Designing a minibinder against a coffee gibberellin dioxygenase

The target is a gibberellin 3-beta-dioxygenase 1-like protein from Coffea, or possibly one domain of it. Its binding site combines helices, strands and loops, with charged residues among many hydrophobic ones. Every structure and binding outcome here is a computational prediction, not a measurement.

Target sequence: METYQKMMNSLAYQLLLLMLKWLEVSEDELNWKLSMSQDALLLNSFPPCPDPKSTIGLAPHTDSLLITVLHQSHEGLQIFRDGFRWVTVSPIEGALVVNLGNLMDILSNGKFSGILHRAFVNQIRHMISVAYFCYPPIDSQVAPFAKSECPIYSSLTVKEYLEIRAKHMEDALSVIRIK

Starting 63-residue minibinder: KVTYKVFEGDDGKDKIVIFVLDDDTEDFIEDLEDTLEEFKEEELNGEGFDDDVKISILIIIRL

Predicted complex (target, then binder):
């Protein structure tokens, strides 16, 4: 697990640098040093479901933090597309699935939205997933980058965002949106 | 090698982009960067980000 976490940390760091470059934002515009970013591993276990029609293992959600790297033993991932339908992501067994979280949405002033997704369980096989999360230090301020002319989100700490998320769930970004 | 597919909402402002990386080498970051720039030029017509455009990114890395 420590070797895996170190590899995922390196990957997440490179992806963060790439996202900043694409937004034309320098690392100096962050309220934290990227080298001080924090991470966590989460292992999920999904027992097989005997009723295939009642198989949702994780309810629909967007991820909270900056970047998630997911390793899942096989297919079961769906994304919500076009505002009205769920589509299965074509499975590549053993692949890593990387998506951006709500803190990245805030930092990018809404340019990079989190993807709404859900997971199904397998009828026969016990499914294991390993999720890697990357986030700023808990007391860091997170706000749209200073070059954003019309910020759509209020500034807050990572801790404050997570408290809002725990209370409001999928409405959390709406709570902090500037009107 | 990096490829991508774009899925758009009815108004073209909500884009979901799925990048698929076929190679697990350390060079895939450079390939991904090149592909992101290609997306910017082709799908955003070289204009960069419009205030109204939102992009959701999914990246699939084969190992």
């Amino acid at each position: 697990m420590e070797t895996y976490q170190k590899m995922m940390n390196s990957l997440a760091y490179q992806l963060l640098l790439l996202m900043l470059k694409w937004l034309e934002v320098s690392e100096d515009e962050l309220n934290w040093k990227l080298s001080m970013s924090q991470d966590a591993l989460l292992l999920n276990s999904f027992p097989p479901c005997p009723d295939p029609k009642s198989t949702i293992g994780l309810a629909p959600h967007t991820d909270s933090l900056l970047i998630t790297v997911l390793h899942q033993s096989h297919e079961g991932l769906q994304i919500f597309r076009d505002g009205f339908r769920w589509v299965t992501v074509s499975p590549i067994e053993g692949a890593l699935v990387v998506n951006l979280g709500n803190l990245m949405d805030i930092l990018s002033n809404g340019k990079f939205s989190g993807i709404l997704h859900r997971a199904f369980v397998n009828q026969i096989r016990h499914m294991i997933s390993v999720a890697y999360f990357c986030y700023p230090p808990i007391d860091s301020q997170v706000a749209p980058f200073a070059k954003s002319e019309c910020p759509i989100y209020s500034s807050l700490t990572v801790k404050e965002y997570l408290e809002i998320r725990a209370k409001h769930m999928e409405d959390a970004l709406s709570v902090i949106r500037i009107k | 090698k990096v490829t991508y597919k774009v899925f758009e909402g009815d108004d073209g402002k909500d884009k979901i982009v799925i990048f698929v990386l076929d190679d697990d080498t350390e060079d895939f970051i450079e390939d991904l960067e090149d592909t992101l720039e290609e997306f910017k030029e082709e799908e955003l017509n070289g204009e960069g980000f419009d205030d109204d455009v939102k992009i959701s990114i999914l990246i699939i890395i084969r190992l």

Target residues are always labelled as such; all others belong to the binder. Initially, the binder's helix lies against target L11, Q14, L18, K21 and W22, while its third strand forms backbone hydrogen bonds with target L96, V98, K111 and S113. Each mutant is made from, and compared with, the parent, meaning the best design so far.

1. Is the combination F7D, L36Q, I57V and L58M favorable for binding? Result: No, it is predicted to be strongly unfavorable. On the first strand, D7 adds a salt bridge to target R81. On the third, V57 keeps the old contacts and M58 additionally reaches target I79 and I115. In the helix, however, Q36 loses target L18 while retaining target W22. A polar amide may suit that hydrophobic patch poorly, although its effect is not isolated.

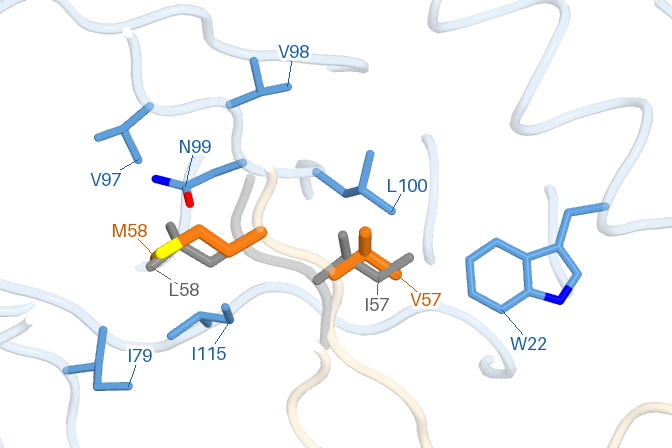
I57V and L58M near target I79, V97, L100 and I115, with old side chains in gray, new ones in orange and target residues in blue. Throughout, dashed lines are the polar contacts of just the one model drawn; the discussion ignores those that don't recur across predictions.

2. Should the mutant with I29V, E33L, L58N and R62Q be considered a downgrade from the parent? Result: Yes, a large predicted downgrade, with no reliable bound arrangement. In the parent, helix residue E33 forms a salt bridge with target K21, and L58 rests on target V89 and V97. Removing that charge and making a hydrophobic strand position polar could both contribute.

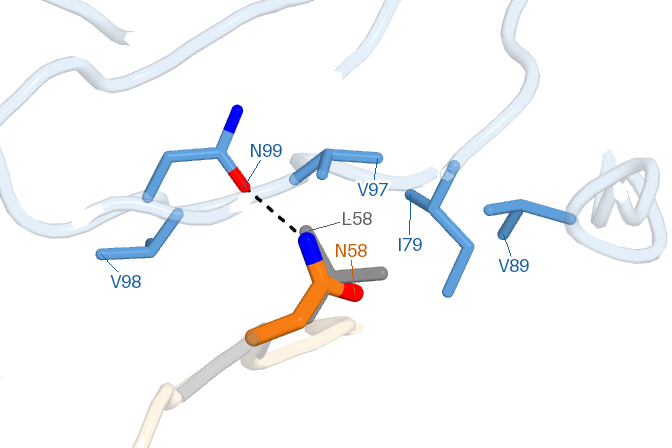
L58N beside target I79, V89 and V97.

3. In brief, what do V20G, D51Y, K54D and L63P do to binding? Result: A steep predicted decline. K54D would remove a positive charge near target R177, yet the mutant cannot be placed with confidence. Glycine may loosen the second strand, where V20 has no lasting target contact, and proline replaces the terminal leucine that lies against target L96.

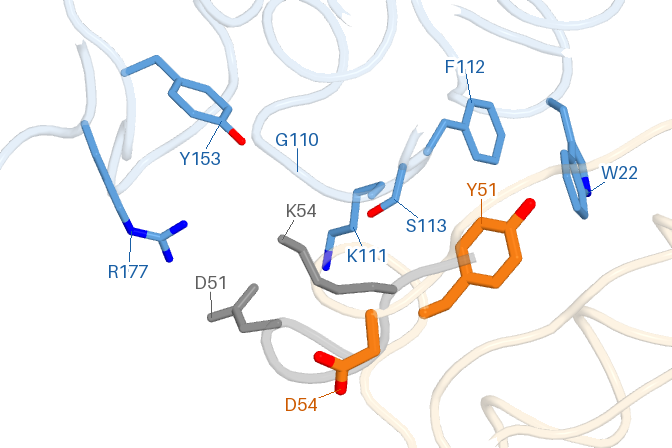
K54D and D51Y overlaid on the parent's pose, near target K111, F112 and R177.

4. Do F7D, G9S, I57P and L63Q make a favorable change? Result: Yes, they are predicted to be favorable, and this mutant becomes the parent. D7 keeps phenylalanine's contact with target R81 and adds a salt bridge. P57 occupies isoleucine's place against target L100 and F112, while its neighbor L58 gains target I115. Loop residue S9 makes no persistent contact, and Q63 only grazes target G94 and L96. Charge pairing may help, but F7D also appears in mutant 1, so it does not guarantee a gain.

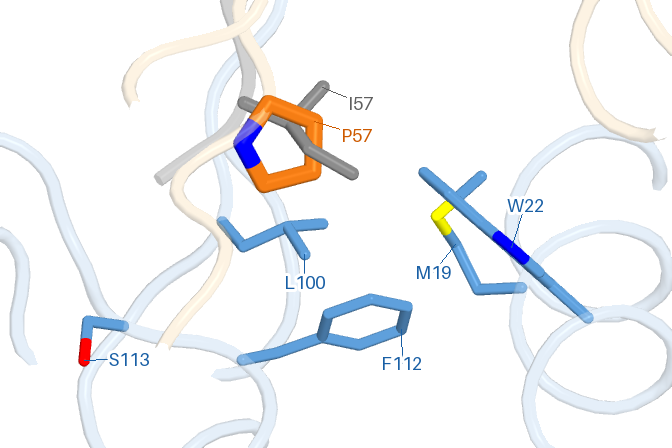
I57P beside target L100, F112 and S113.

5. Is the mutant carrying P57K, L58I, I59W and Q63Y a step down? Result: Yes, a large one in the prediction, which finds no dependable pose. Lysine brings a charge to the position facing hydrophobic target L100 and F112. Bulky tryptophan arrives where I59 pairs its backbone with target V98. Either could disturb the third strand's fit.

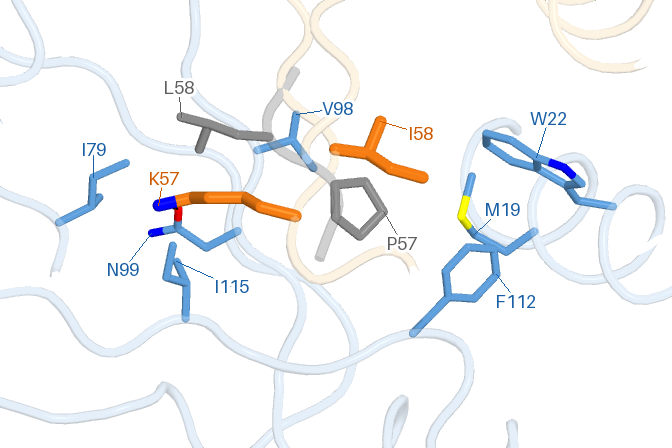
P57K and L58I with target I79, V98, F112 and I115.

6. What is the consequence of S9T, I18Q, L32N and F49I? Result: A sharp decline in modelled binding, leaving the binder's placement uncertain. In the parent, L32 meets target L18, and loop residue F49 covers target L23, K111 and F112. Polar asparagine and the loss of the aromatic ring may weaken these patches, while Q18 might unsettle the binder's own fold.

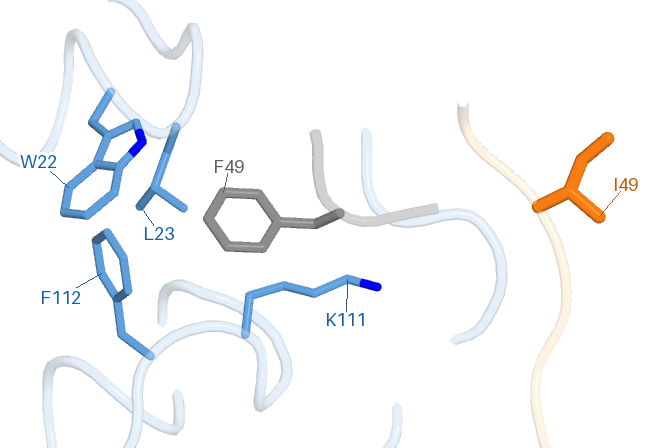
F49I superimposed on the parent's pose, with target W22, L23, K111 and F112.

7. Would K5E, F49Y, K54R and I55V be favorable for binding? Result: Yes, the prediction is favorable, and this mutant is the new parent. Y49 trades target K111 and F112 for target S108 and K147, and hydrogen bonds to target S148 and the backbone of target S108. Where K54 simply sat near the like charge of target R177, R54 forms a salt bridge with target D105 and a hydrogen bond to the backbone of target G110. V55 preserves the strand pairing and touches target W22, while E5 brushes target R81. The added polar bonds plausibly help, though no single replacement can take the credit.

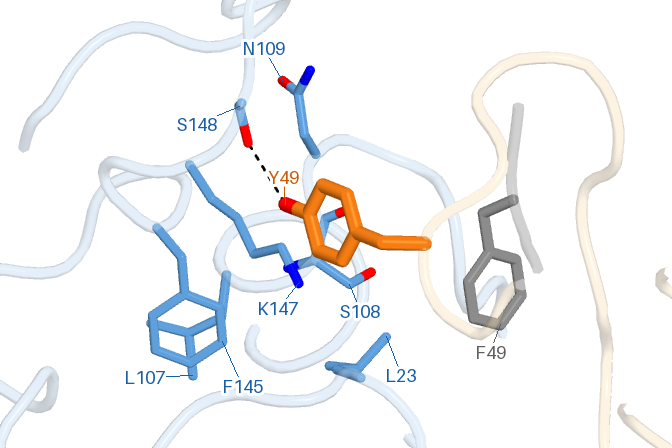
F49Y among target L23, S108, K147 and S148.

8. Do V17L, L44M, Y49S and I60L amount to a downgrade? Result: Yes, a severe predicted downgrade, without a trustworthy pose. Serine keeps a hydroxyl but lacks the ring and reach that Y49 uses around target L23, S108 and S148. The other replacements stay hydrophobic, but they alter shapes, including those that meet target W22 at position 44 and target V89 at position 60. The cause remains unresolved.

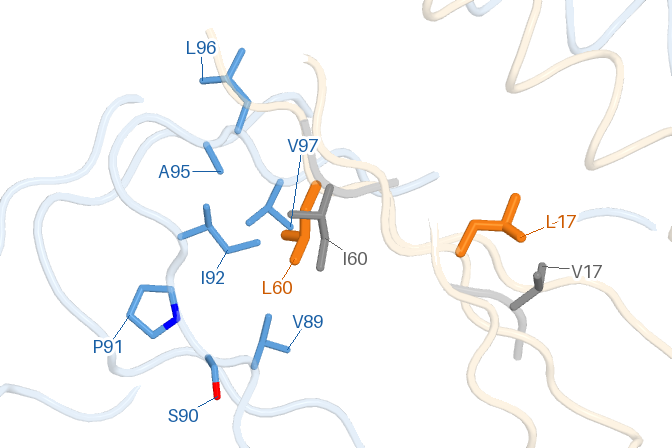
I60L and V17L with target V89, P91, L96 and V97.

9. In short, how do V20I, D22E, E41K and Q63L affect binding? Result: A predicted decline. Positions 20 and 22 in the second strand and 41 in the helix have no sustained target contact before or after. L63 restores packing against target L96, while L44 loses target W22. These small contact changes do not clearly explain the outcome.

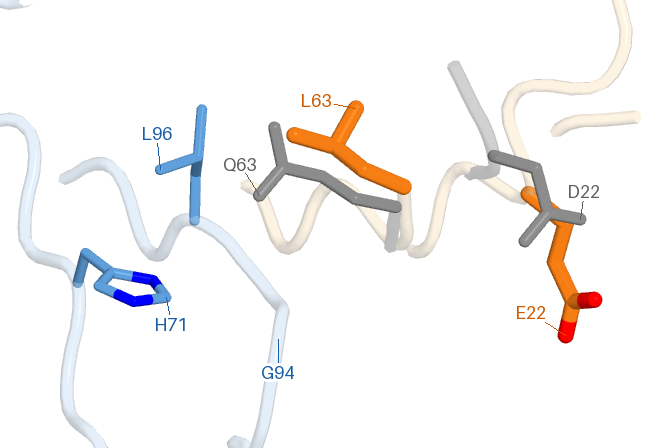
Q63L and D22E with target H71, G94 and L96.

10. Is the set L36I, Y49N, D51F and V55S a favorable one? Result: No, it is computed to be highly unfavorable, and no convincing complex emerges. In the parent, L36 and V55 both touch target W22, and V55 also pairs with the target's backbone. Serine is less hydrophobic and less suited to strands than valine, and asparagine cannot reproduce the ring packing of Y49, so several losses may combine.

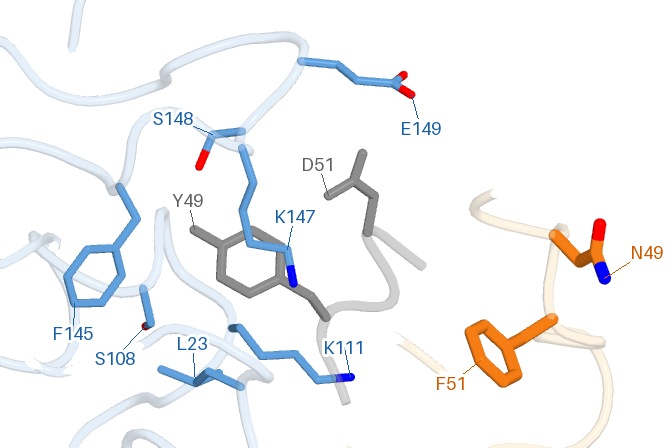
Y49N and D51F placed on the parent's pose, near target L23, S108, K111 and S148.

11. Should D7G, L44V, Y49W and I61V count as a downgrade? Result: Yes, a predicted downgrade. G7 gives up the salt bridge to target R81. The shorter V44 and V61 lose target W22 and L11 respectively, although V61 keeps its backbone bond to target L96. W49 settles against target W22, K111 and F112 without tyrosine's hydrogen bonds. Its new packing apparently fails to offset the losses.

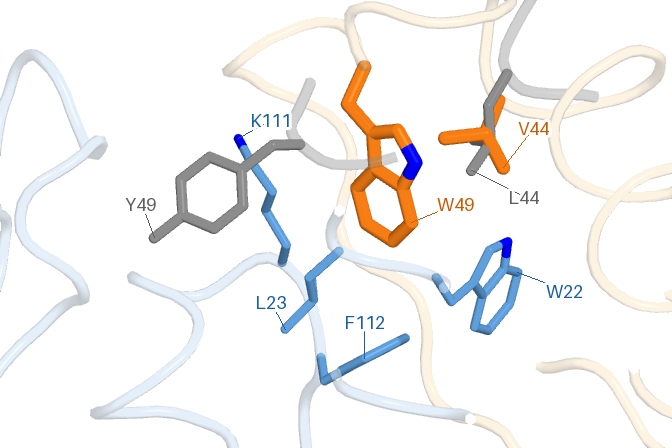
Y49W and L44V near target W22, L23, K111 and F112, with the parent laid onto the mutant's pose.

12. What follows for binding from K15F, L44E, G48D and D50T? Result: A large predicted decline. E44 exchanges leucine's packing on target W22 for a position near the like charge of target E24. In the loop, D48 and T50 make no lasting target contact. Further along, S56 loses its hydrogen bond to the backbone of target S113, and both S56 and L58 lose target I115. Repulsion and a loosened third strand are plausible causes.

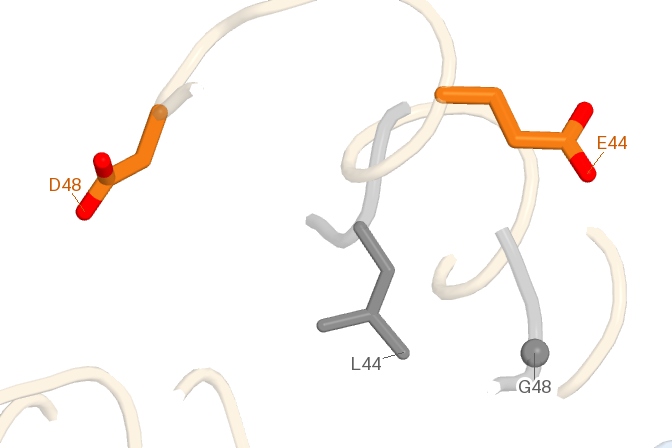
L44E and G48D with the parent laid onto the mutant's pose, and no target residue near enough to be drawn.

13. Are E33Q, F39L, L58F and Q63D favorable together? Result: No, they are predicted to be unfavorable. Q33 still touches target L18 and K21 but cannot keep the salt bridge. L39 retains target W22, and D63 rests on target G94. The larger F58 adds target I79 and N99, while nearby S56 loses target I115. The missing charge pair may matter more than the added packing.

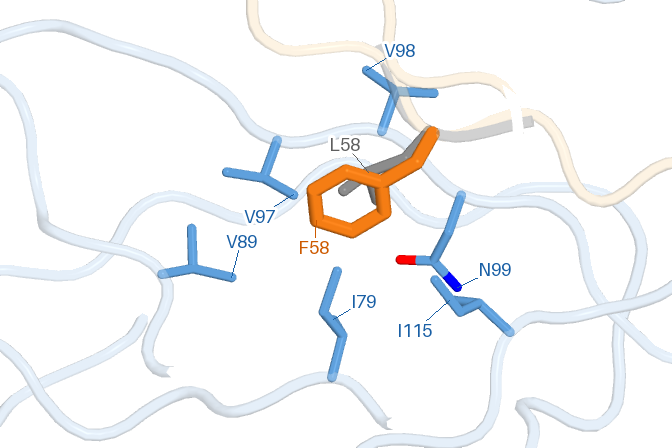
L58F among target I79, V89, V97, N99 and I115.

14. Is the mutant with E5N, E33Q, V53K and S56P a downgrade from the parent? Result: Yes, a major predicted downgrade, with no well-defined binding mode. E33Q again removes the charge that pairs with target K21. S56 hydrogen bonds to target S113 in the parent, and proline has neither a hydroxyl nor a backbone NH to offer. Loop residue K53 might also be repelled by target K111.

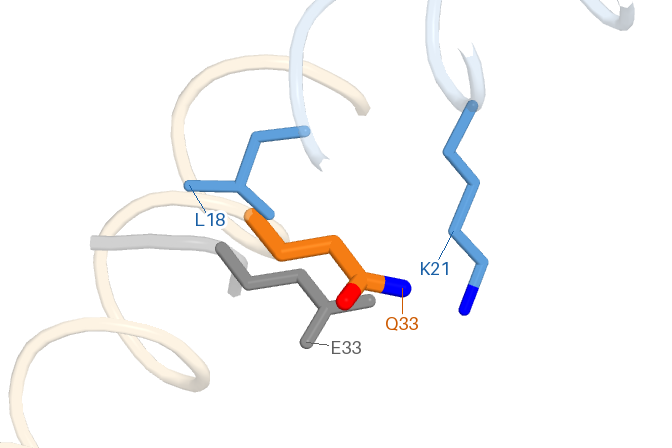
E33Q beside target L18 and K21.

15. What is the predicted effect of E37K, F39Y, E43L and N45A? Result: Improvement, and these helix replacements are all kept. L43 lies against target W22, whereas E43 had no regular contact. Y39 and L44 no longer pack on that tryptophan, D50 loses its hydrogen bond to target K111, and positions 37 and 45 remain outside the interface. Leucine against an aromatic ring is a plausible benefit, though effects within the helix could also contribute.

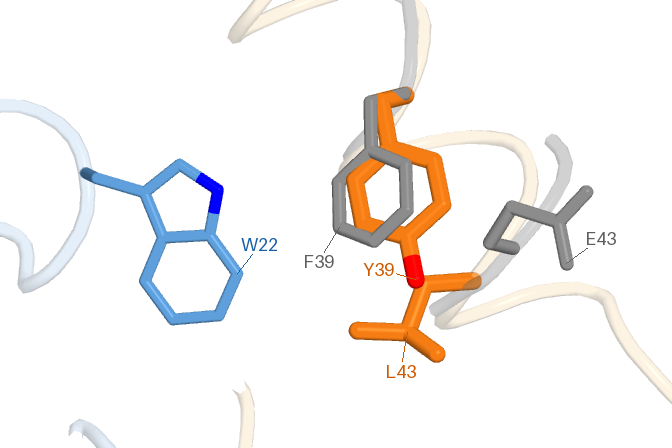
F39Y and E43L beside target W22.

Mutant 15 is the best design overall, predicted to be far better than the start and to have a confidently modelled interface. It carries the replacements of mutants 4, 7 and 15.

Final sequence: KVTYEVDESDDGKDKIVIFVLDDDTEDFIEDLEDTLKEYKEELLAGEGYDDDVRVSPLIIIRQ

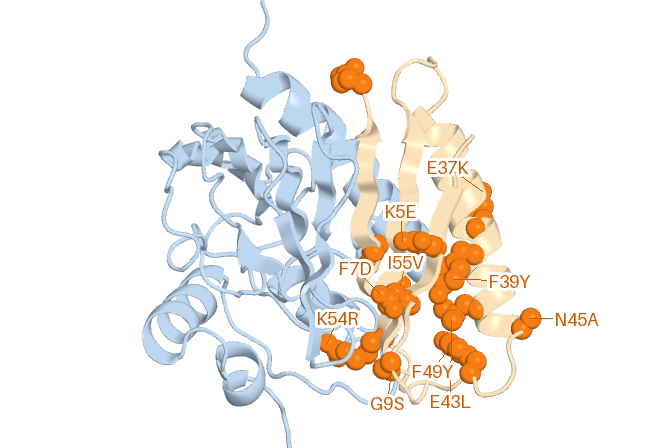
The final complex, with the target in pale blue, the binder in pale orange and side chains that differ from the start as orange spheres.

What does this target want from a binder? Because replacements come in groups, preferences at single positions are inferences. The predictions favor a strand whose backbone pairs with target K111 and S113 at position 55, target V98 at 59 and target L96 at 61. Its side chains are mostly hydrophobic: P57 against target L100 and F112, L58 against target I79, V89, V97 and I115, I60 against target V89, and I61 reaching target L11. Small, polar S56 hydrogen bonds to target S113.

They also favor a hydrophobic helix face, with F28, L32, L36 and L43 covering target L11, L18, M19 and W22. Complementary charges complete the interface: D7 with target R81, E33 with target K21, K40 with target E24, and R54 with target D105. Tyrosine is retained at 49, although it is not among the final design's main contacts.

The predictions argue against polar side chains at 32, 36, 57 and 58, an uncharged residue at 33, an acid near target E24, and proline at 56, even though proline fits at 57. Extra contacts from a longer or bulkier side chain at 58 do not by themselves signal better predicted binding.